The target was a DUF1878 family protein from Bacillaceae.

Target sequence: MDHLLTRIEKLEYHQTLLMKMIRSAGFEFDRLVITHNLGQPEVEEFLIMCEELNKEMLEQKAEKFIFYAPLFVQFKRRLTPKLDHREVIEACLKQRIFPELMDKLKRNIED

Starting antibody Fv, with the heavy and light chains each numbered sequentially: VH: QVQLQESGPGLVKPSETLSLTCTVSGFSVRIYPLHWVRQAPGKGLEWLGVIGIAGSVNYNTPFTSRLTISVDTSKNQFSLKLSSVTAADTAVYYCARETVSGSLHWGQGTLVTVSS VL: EIVLTQSPDFQSVTPKEKVTITCRASQSTSKLVHWYQQKPDQSPKLLIKHTKVLESGIPSRFSGSGSGTDFTLTINSLEAEDAATYYCQQGEDDRFTFGQGTKLEIK

Computed backbone of the complex, before any changes:
Amino acid sequence: MDHLLTRIEKLEYHQTLLMKMIRSAGFEFDRLVITHNLGQPEVEEFLIMCEELNKEMLEQKAEKFIFYAPLFVQFKRRLTPKLDHREVIEACLKQRIFPELMDKLKRNIED
Amino acid sequence: QVQLQESGPGLVKPSETLSLTCTVSGFSVRIYPLHWVRQAPGKGLEWLGVIGIAGSVNYNTPFTSRLTISVDTSKNQFSLKLSSVTAADTAVYYCARETVSGSLHWGQGTLVTVSS
Amino acid sequence: EIVLTQSPDFQSVTPKEKVTITCRASQSTSKLVHWYQQKPDQSPKLLIKHTKVLESGIPSRFSGSGSGTDFTLTINSLEAEDAATYYCQQGEDDRFTFGQGTKLEIK
């Protein structure tokens, strides 16, 4: 028997139980990470992307340059296919992850 | 420090396949769209294609039947193959990373000559 | 496909003069262009992103403007080192295109 596989199965079972116990607001992005099976390196890459876009947004504001649609295009192009951009933007807003950036990106979602 | 370096044979015979590799450092090939662009001697820049982070490709129309762009995440590299080359494919070939502004950060370029 | 047409193709310029290069898009679907400088035997170098934003490390004599289909790169006081070929670029619908280039030489 592979002891590592047994440990993983136990951890997966415990994770399922913990997810049933979580009911509070403020963890919406973390919930997406868990439910879509993102690893820590993938989350770090996402946050790096957001930081680069946020820096670009701030440069645009300083230049009185008001076209945010290119930022939204780049966000969609760089987002992992594991996540839906509409769900991610909303989850980040609720969890206050780059909230100004996410607010501007949200304005570009057509519905 | 972000760097891109093209490598491959400098001479390719007509009708053969041109094959180039771009080795990148300072970033992961998984998180940026990656491009190939070429420039024939004395001519302008010609976009060849892009590979996205999910592995999807978009090729410039004249090249759709001959061009393959692929990525090797384990080596942090991406590559170009152009089949059935002729003298018209003689050019400097650049790999490039698409920045968050939608501009390109270029490699050094490598000259490929197609000649008998 | 969006075609970018630059003007002029070539210009011989006296140092210290103001130089204007134009880039015209065949349709107004992209709002932003980028400008590159390429010296002989070198890779293109990004000068201006998003039509008007100077890239870090680029001299302030370079500026960009434009909207819709018409975009302009300006060099306010040309220096000898600015002799190069200049390209505009756009990336609408994940398909990149470049202008044909404008070569500047020093008189």
């Amino acid at each position: 028997m592979d002891h590592l596989l047994t440990r993983i199965e136990k951890l997966e079972y415990h994770q399922t139980l913990l997810m049933k116990m979580i009911r509070s607001a403020g963890f919406e992005f973390d919930r997406l990470v868990i439910t879509h099976n993102l690893g820590q390196p993938e989350v770090e890459e996402f946050l790096i992307m957001c930081e680069e876009l946020n820096k670009e947004m701030l440069e645009q504001k300083a230049e009185k340059f008001i076209f945010y649609a290119p930022l939204f295009v780049q966000f969609k192009r760089r987002l992992t296919p594991k996540l839906d951009h509409r769900e991610v933007i909303e989850a980040c807003l609720k969890q206050r992850i780059f909230p100004e950036l996410m607010d501007k990106l949200k304005r570009n979602i057509e519905d | 420090q972000v760097q891109l370096q093209e490598s491959g044979p400098g001479l390719v015979k007509p009708s053969e396949t041109l094959s180039l590799t771009c080795t990148v450092s300072g970033f992961s090939v998984r998180i940026y769209p990656l491009h190939w662009v070429r420039q024939a001697p004395g001519k302008g820049l010609e976009w060849l294609g892009v590979i996205g982070i999910a592995g999807s490709v978009n090729y410039n129309t004249p090249f759709t039947s001959r061009l393959t762009i692929s990525v090797d995440t384990s080596k942090n590299q991406f590559s170009l193959k152009l089949s059935s080359v002729t003298a018209a494919d003689t050019a400097v070939y650049y790999c490039a990373r698409e920045t968050v502004s939608g501009s390109l950060h270029w490699g050094q370029g490598t000259l490929v000559t197609v000649s008998s | 496909e969006i075609v970018l047409t630059q003007s002029p193709d070539f210009q011989s310029v006296t140092p210290k003069e103001k130089v204007t290069i134009t880039c015209r898009a065949s349709q107004s679907t992209s709002k932003l262009v980028h400008w590159y400088q390429q010296k002989p035997d070198q890779s293109p170098k990004l000068l201006i992103k998003h039509t008007k934003v100077l890239e870090s490390g680029i001299p302030s004599r370079f500026s960009g403007s434009g909207s819709g289909t018409d975009f302009t790169l300006t060099i306010n006081s040309l220096e000898a080192e600015d002799a190069a070929t200049y390209y505009c670029q756009q990336g609408e619908d994940d398909r990149f295109t470049f202008g044909q280039g404008t070569k500047l030489e020093i008189k």

Every structure and every effect on binding described here was computed, and none was measured.

The first candidate carried heavy Glu98Thr, in CDR-H3, and was predicted to be harmful relative to the starting design. The replacement exchanged an acidic side chain for a shorter, neutral one. Neither design could be placed on the target with confidence, so no contact could explain the difference. The starting design remained the incumbent.

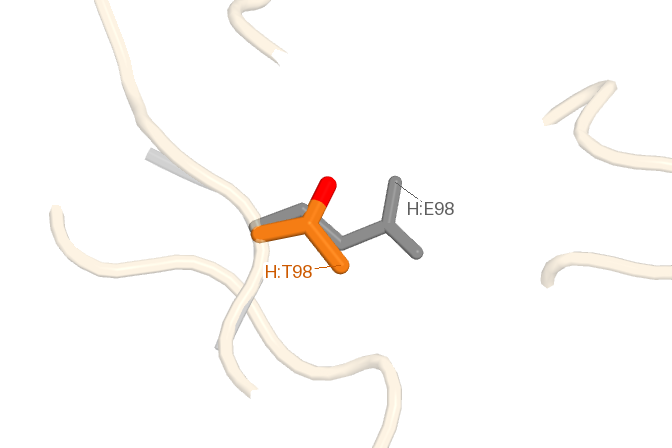
Heavy Glu98Thr, with the old binder laid onto the new pose and no target residue near enough to draw; in the close-ups, old side chains are gray, new ones orange and target residues blue. Throughout, dashed lines are the polar contacts of just the one model drawn; the text follows the consensus of the predictions, so the two can differ.

Heavy Val100Thr + light Lys52Ser was also predicted to be harmful. The pair introduced a hydroxyl into CDR-H3 and removed a positive charge from CDR-L2. The binding mode was still uncertain, and the loss could not be assigned to a contact or to either replacement alone.

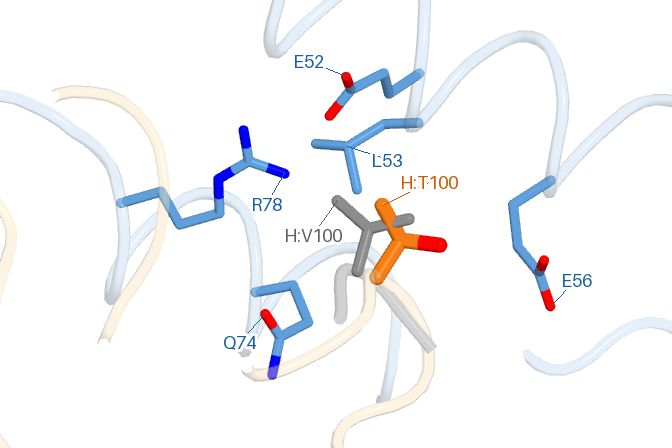
Heavy Val100Thr, shown with target Glu52, Leu53, Glu56, Gln74 and Arg78.

Two replacements in CDR-H1, heavy Ile31Met + Pro33Val, were together predicted to be very helpful, and this candidate became the incumbent. The antibody now adopted a well-defined position in the model. Heavy Met31 lay against target Glu45 and Ile48 and made a backbone hydrogen bond to target Arg78, while heavy Val33 rested on target Arg77. Unbranched methionine may have followed the helical surface more easily than isoleucine, and removing proline may have relaxed the loop, but the two contributions could not be separated.

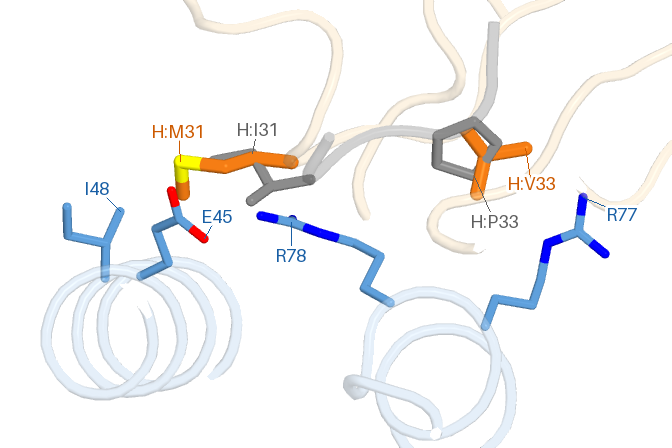
Heavy Ile31Met + Pro33Val, shown with target Glu45, Ile48, Arg77 and Arg78.

The next candidate, heavy Val33Leu + light Leu32Thr, was predicted to be harmless but offered no gain, and it was not kept. Heavy Leu33 reached target Arg78 as well as Arg77. In CDR-L1, light Thr32 met target Phe67, whereas the leucine had made no consistent contact. The backbone hydrogen bonding to target Arg78 passed from heavy Met31 to heavy Glu98 and Thr99, heavy Tyr32 lost its contact with that arginine, and heavy Val100 gained one with target Glu52. These gains and losses appeared to cancel.

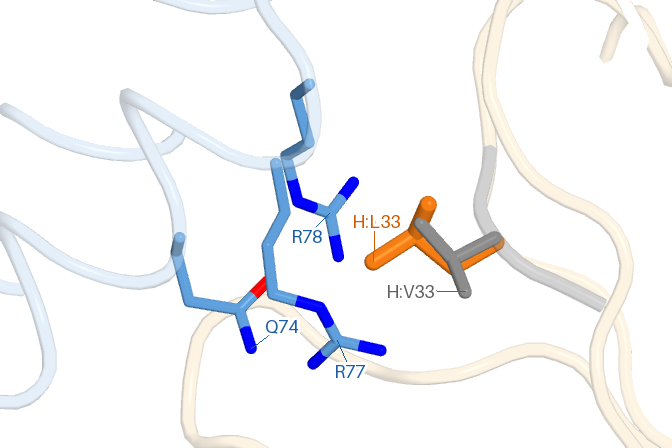
Heavy Val33Leu, shown with target Gln74, Arg77 and Arg78.

Heavy Val50Ser + Val100Thr was predicted to be helpful, and both replacements were carried forward. In CDR-H2, heavy Val50 had only grazed target Arg77, and the serine had no lasting contact. In CDR-H3, heavy Val100 had lain against target Leu53 and Glu56, whereas the threonine lay against Glu52 and Leu53. Light Asp94 also gained packing against target Arg77. Threonine keeps the branched shape of valine while adding a hydroxyl, which plausibly suited a leucine flanked by acidic residues. However, the same replacement had been part of a harmful pair in the starting design, so any benefit may have depended on context or come from heavy Ser50.

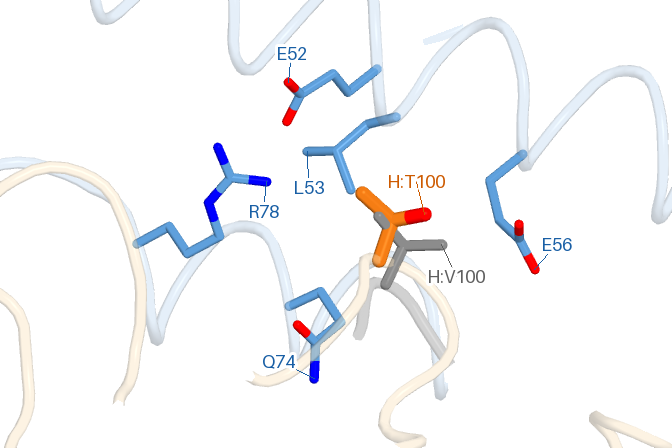
Heavy Val100Thr beside target Glu52, Leu53, Glu56, Gln74 and Arg78.

A single replacement in CDR-H1, heavy Arg30Phe, was predicted to be very harmful. The arginine had both packed against target Glu45 and formed a salt bridge with it. Phenylalanine preserved only the packing, which suggested that the value of this position lay in pairing a positive charge with the carboxylate.

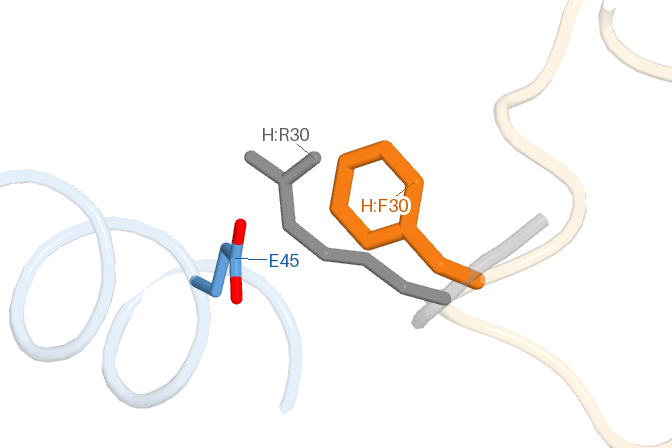
Heavy Arg30Phe beside target Glu45.

For heavy Val33Gln, too, the predicted effect was very harmful. Like valine, glutamine rested on target Arg77, and it added a hydrogen bond to the backbone of that residue. An amide must shed water to enter an interface, and the new bond may not have repaid that cost. Together with the earlier tolerance of leucine, this pointed to a preference for an aliphatic side chain here.

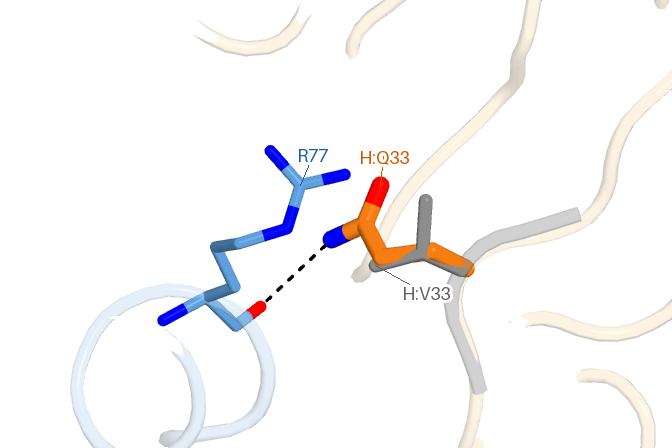
Heavy Val33Gln beside target Arg77.

Light Val53Lys, in CDR-L2, was predicted to be harmful. The valine had contacted target Glu63 and Phe65. Lysine stayed against Phe65 and formed salt bridges with target Glu59 and Glu63, but the framework residue light Lys49 lost its own bridge to Glu59. The new charge may therefore have competed with an existing one, and exposed salt bridges often return too little to pay for immobilizing a long side chain.

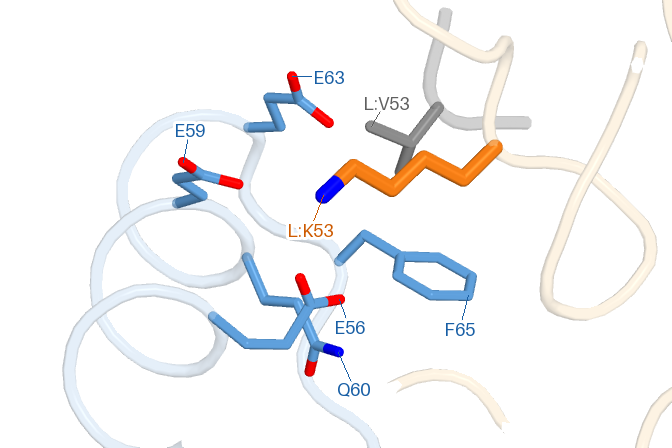
Light Val53Lys, shown with target Glu56, Glu59, Gln60, Glu63 and Phe65.

The combination heavy Arg30Tyr + Val33Leu was predicted to be very harmful. Heavy Tyr30 remained against target Glu45, with a hydrogen bond in place of the salt bridge, and heavy Leu33 again extended the contact from target Arg77 to Arg78. Because this leucine had been tolerated in another pair, while replacing the arginine alone had been costly, the lost charge was the likelier cause.

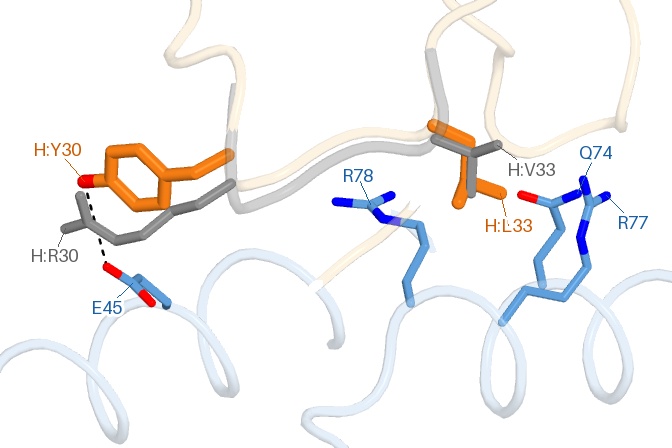
Heavy Arg30Tyr + Val33Leu, shown with target Glu45, Gln74, Arg77 and Arg78.

In CDR-H3, heavy Gly102Thr was predicted to be highly harmful. Glycine had only brushed target Gln74, whereas threonine formed a hydrogen bond with it; elsewhere, light Val53 lost contact with target Glu63. These small changes did not readily explain so large a penalty. Glycine may have allowed a loop conformation or a close approach that a branched side chain could not.

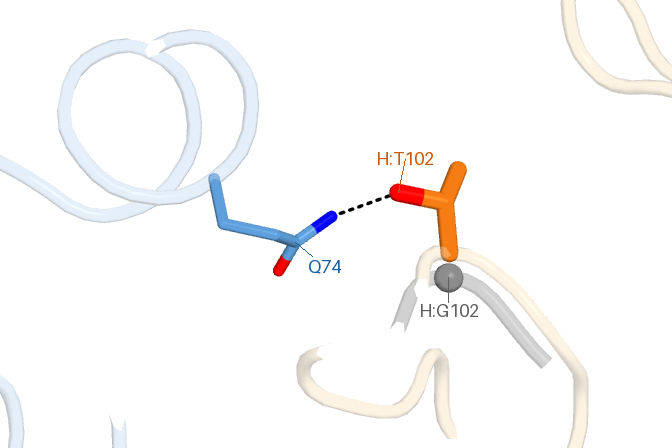
Heavy Gly102Thr beside target Gln74.

Heavy Met31His + Ile53Tyr, spanning CDR-H1 and CDR-H2, was predicted to be very harmful. In the incumbent, heavy Met31 had engaged target Glu45, Ile48 and Arg78, and heavy Ile53 had leaned on Arg78. The candidate could not be positioned reliably, so its contacts were unknown. Rigid, more polar rings may have fitted poorly where aliphatic side chains had sat, although neither replacement was tested alone.

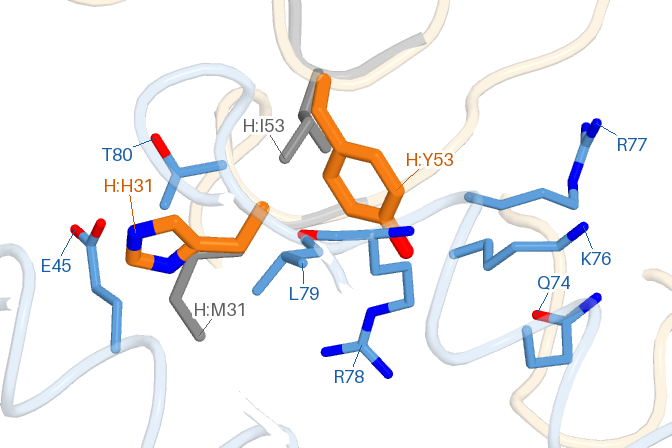
Heavy Met31His + Ile53Tyr laid onto the earlier design's pose, with target Glu45, Gln74, Lys76, Arg77, Arg78, Leu79 and Thr80.

A strongly harmful effect was likewise predicted for heavy Arg30Asn + light Asp94Ser. Heavy Arg30 had formed a salt bridge with target Glu45, and light Asp94, in CDR-L3, had both bridged to and packed against target Arg77. With both positions neutral, the model no longer settled on a binding mode. This was consistent with complementary charges helping to orient the antibody, but it did not establish the separate importance of light Asp94.

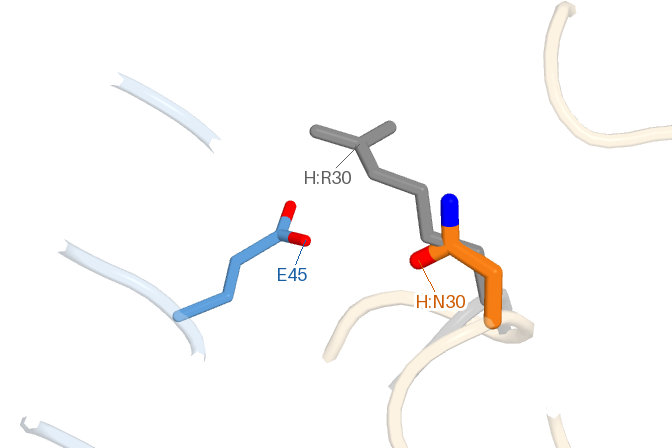
Heavy Arg30Asn laid onto the earlier design's pose, with target Glu45.

Light Gly91Leu, in CDR-L3, was predicted to be helpful and passed into the incumbent. Glycine had made no persistent contact, whereas leucine lay against target Arg77. Light Asp94 gave up its packing against that arginine while keeping the salt bridge, and light Leu32 gained contact with target Phe67. Leucine probably filled space beside the arginine, whose hydrocarbon stem and flat guanidinium face can both accept a nonpolar neighbor.

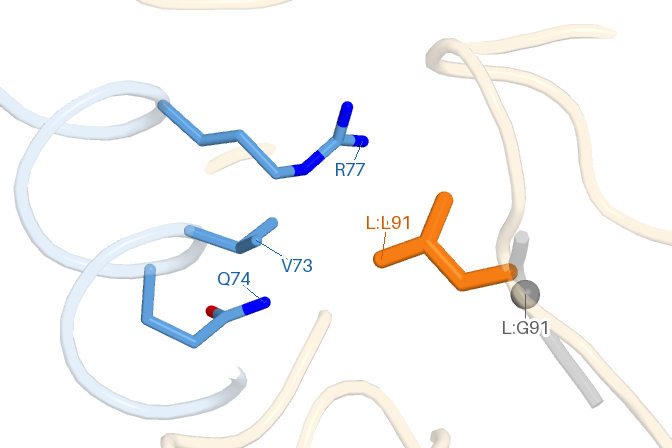
Light Gly91Leu, shown with target Val73, Gln74 and Arg77.

Against this new incumbent, heavy Tyr32Met was predicted to be harmful. The CDR-H1 tyrosine had contacted target Glu52 and Arg78 and formed a hydrogen bond with Glu52, whereas methionine found no stable partner. Heavy Val33 also lost contact with target Arg77, and the backbone hydrogen bonding to target Arg78 moved from heavy Met31 to heavy Glu98 and Thr99. A similar move had occurred in the harmless candidate, so the lost contacts with target Glu52 and Arg77 were the more plausible explanation.

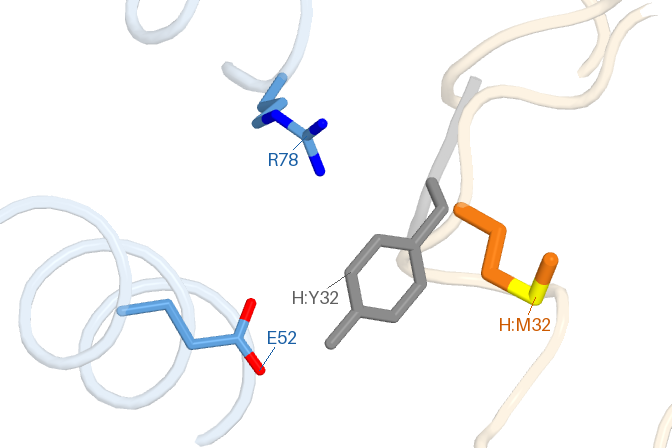
Heavy Tyr32Met, shown with target Glu52 and Arg78.

Heavy Glu98Pro + Ser101Gly, both in CDR-H3, was predicted to be very harmful. Heavy Glu98 had made a hydrogen bond to target Gln74 and a salt bridge with target Arg77, while heavy Ser101 had scarcely reached target Glu56. No dependable pose emerged for the candidate. Loss of the carboxylate was a reasonable explanation, in keeping with the earlier result for heavy Glu98Thr, but proline and glycine could also have reshaped the loop.

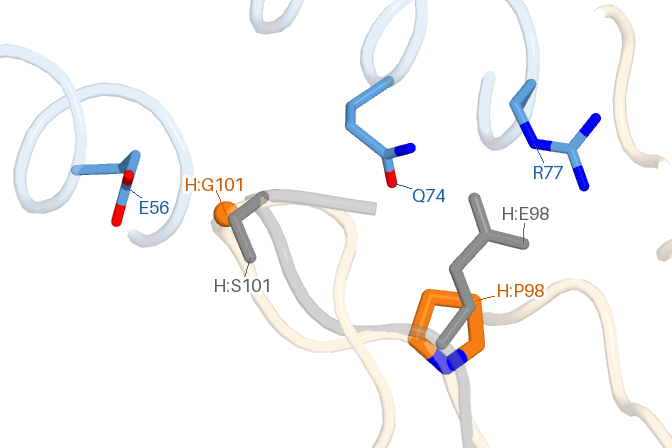
Heavy Glu98Pro + Ser101Gly laid onto the earlier design's pose, with target Glu56, Gln74 and Arg77.

The highest-ranked design of the series thus carried heavy Ile31Met + Pro33Val + Val50Ser + Val100Thr + light Gly91Leu. It was predicted to be far better than the starting design, and its interface was modelled with confidence.

Final sequence: VH: QVQLQESGPGLVKPSETLSLTCTVSGFSVRMYVLHWVRQAPGKGLEWLGSIGIAGSVNYNTPFTSRLTISVDTSKNQFSLKLSSVTAADTAVYYCARETTSGSLHWGQGTLVTVSS VL: EIVLTQSPDFQSVTPKEKVTITCRASQSTSKLVHWYQQKPDQSPKLLIKHTKVLESGIPSRFSGSGSGTDFTLTINSLEAEDAATYYCQQLEDDRFTFGQGTKLEIK

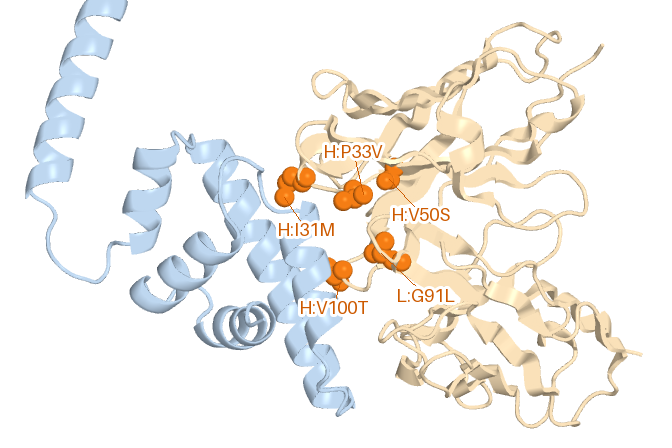
The whole final complex, with the target in pale blue, the binder in pale orange and the side chains that differ from the start as orange spheres.

Overall, the predictions favored a binder that surrounded target Arg77 with both acidic side chains, heavy Glu98 and light Asp94, and aliphatic ones, heavy Val33 and light Leu91. The neighboring target Arg78 was held by heavy Tyr32, heavy Ile53 and a backbone hydrogen bond from heavy Met31. Along the acidic helix of the target, the preferred partners were a positive charge at heavy 30 for Glu45, a flexible nonpolar side chain at heavy 31 for Ile48, and a hydroxyl-bearing ring at heavy 32 for Glu52. Heavy Thr100 supplied a small polar side chain that covered target Leu53 and, in the final model, formed a hydrogen bond with target Glu56. Light Lys49 paired with target Glu56 and Glu59, while light Leu32, His50 and Val53 covered the nonpolar patch of target Phe65, Phe67 and Pro70.

The predictions disfavored neutralizing heavy Arg30 or Glu98, replacing the ring at heavy 32 with methionine, placing an amide at heavy 33 or threonine at heavy 102, and introducing rings at heavy 31 and 53 together. They also disfavored a second lysine competing with light Lys49. An added hydrogen bond or salt bridge was not enough in itself: the favored pattern preserved the existing charge pairs and placed nonpolar packing around them.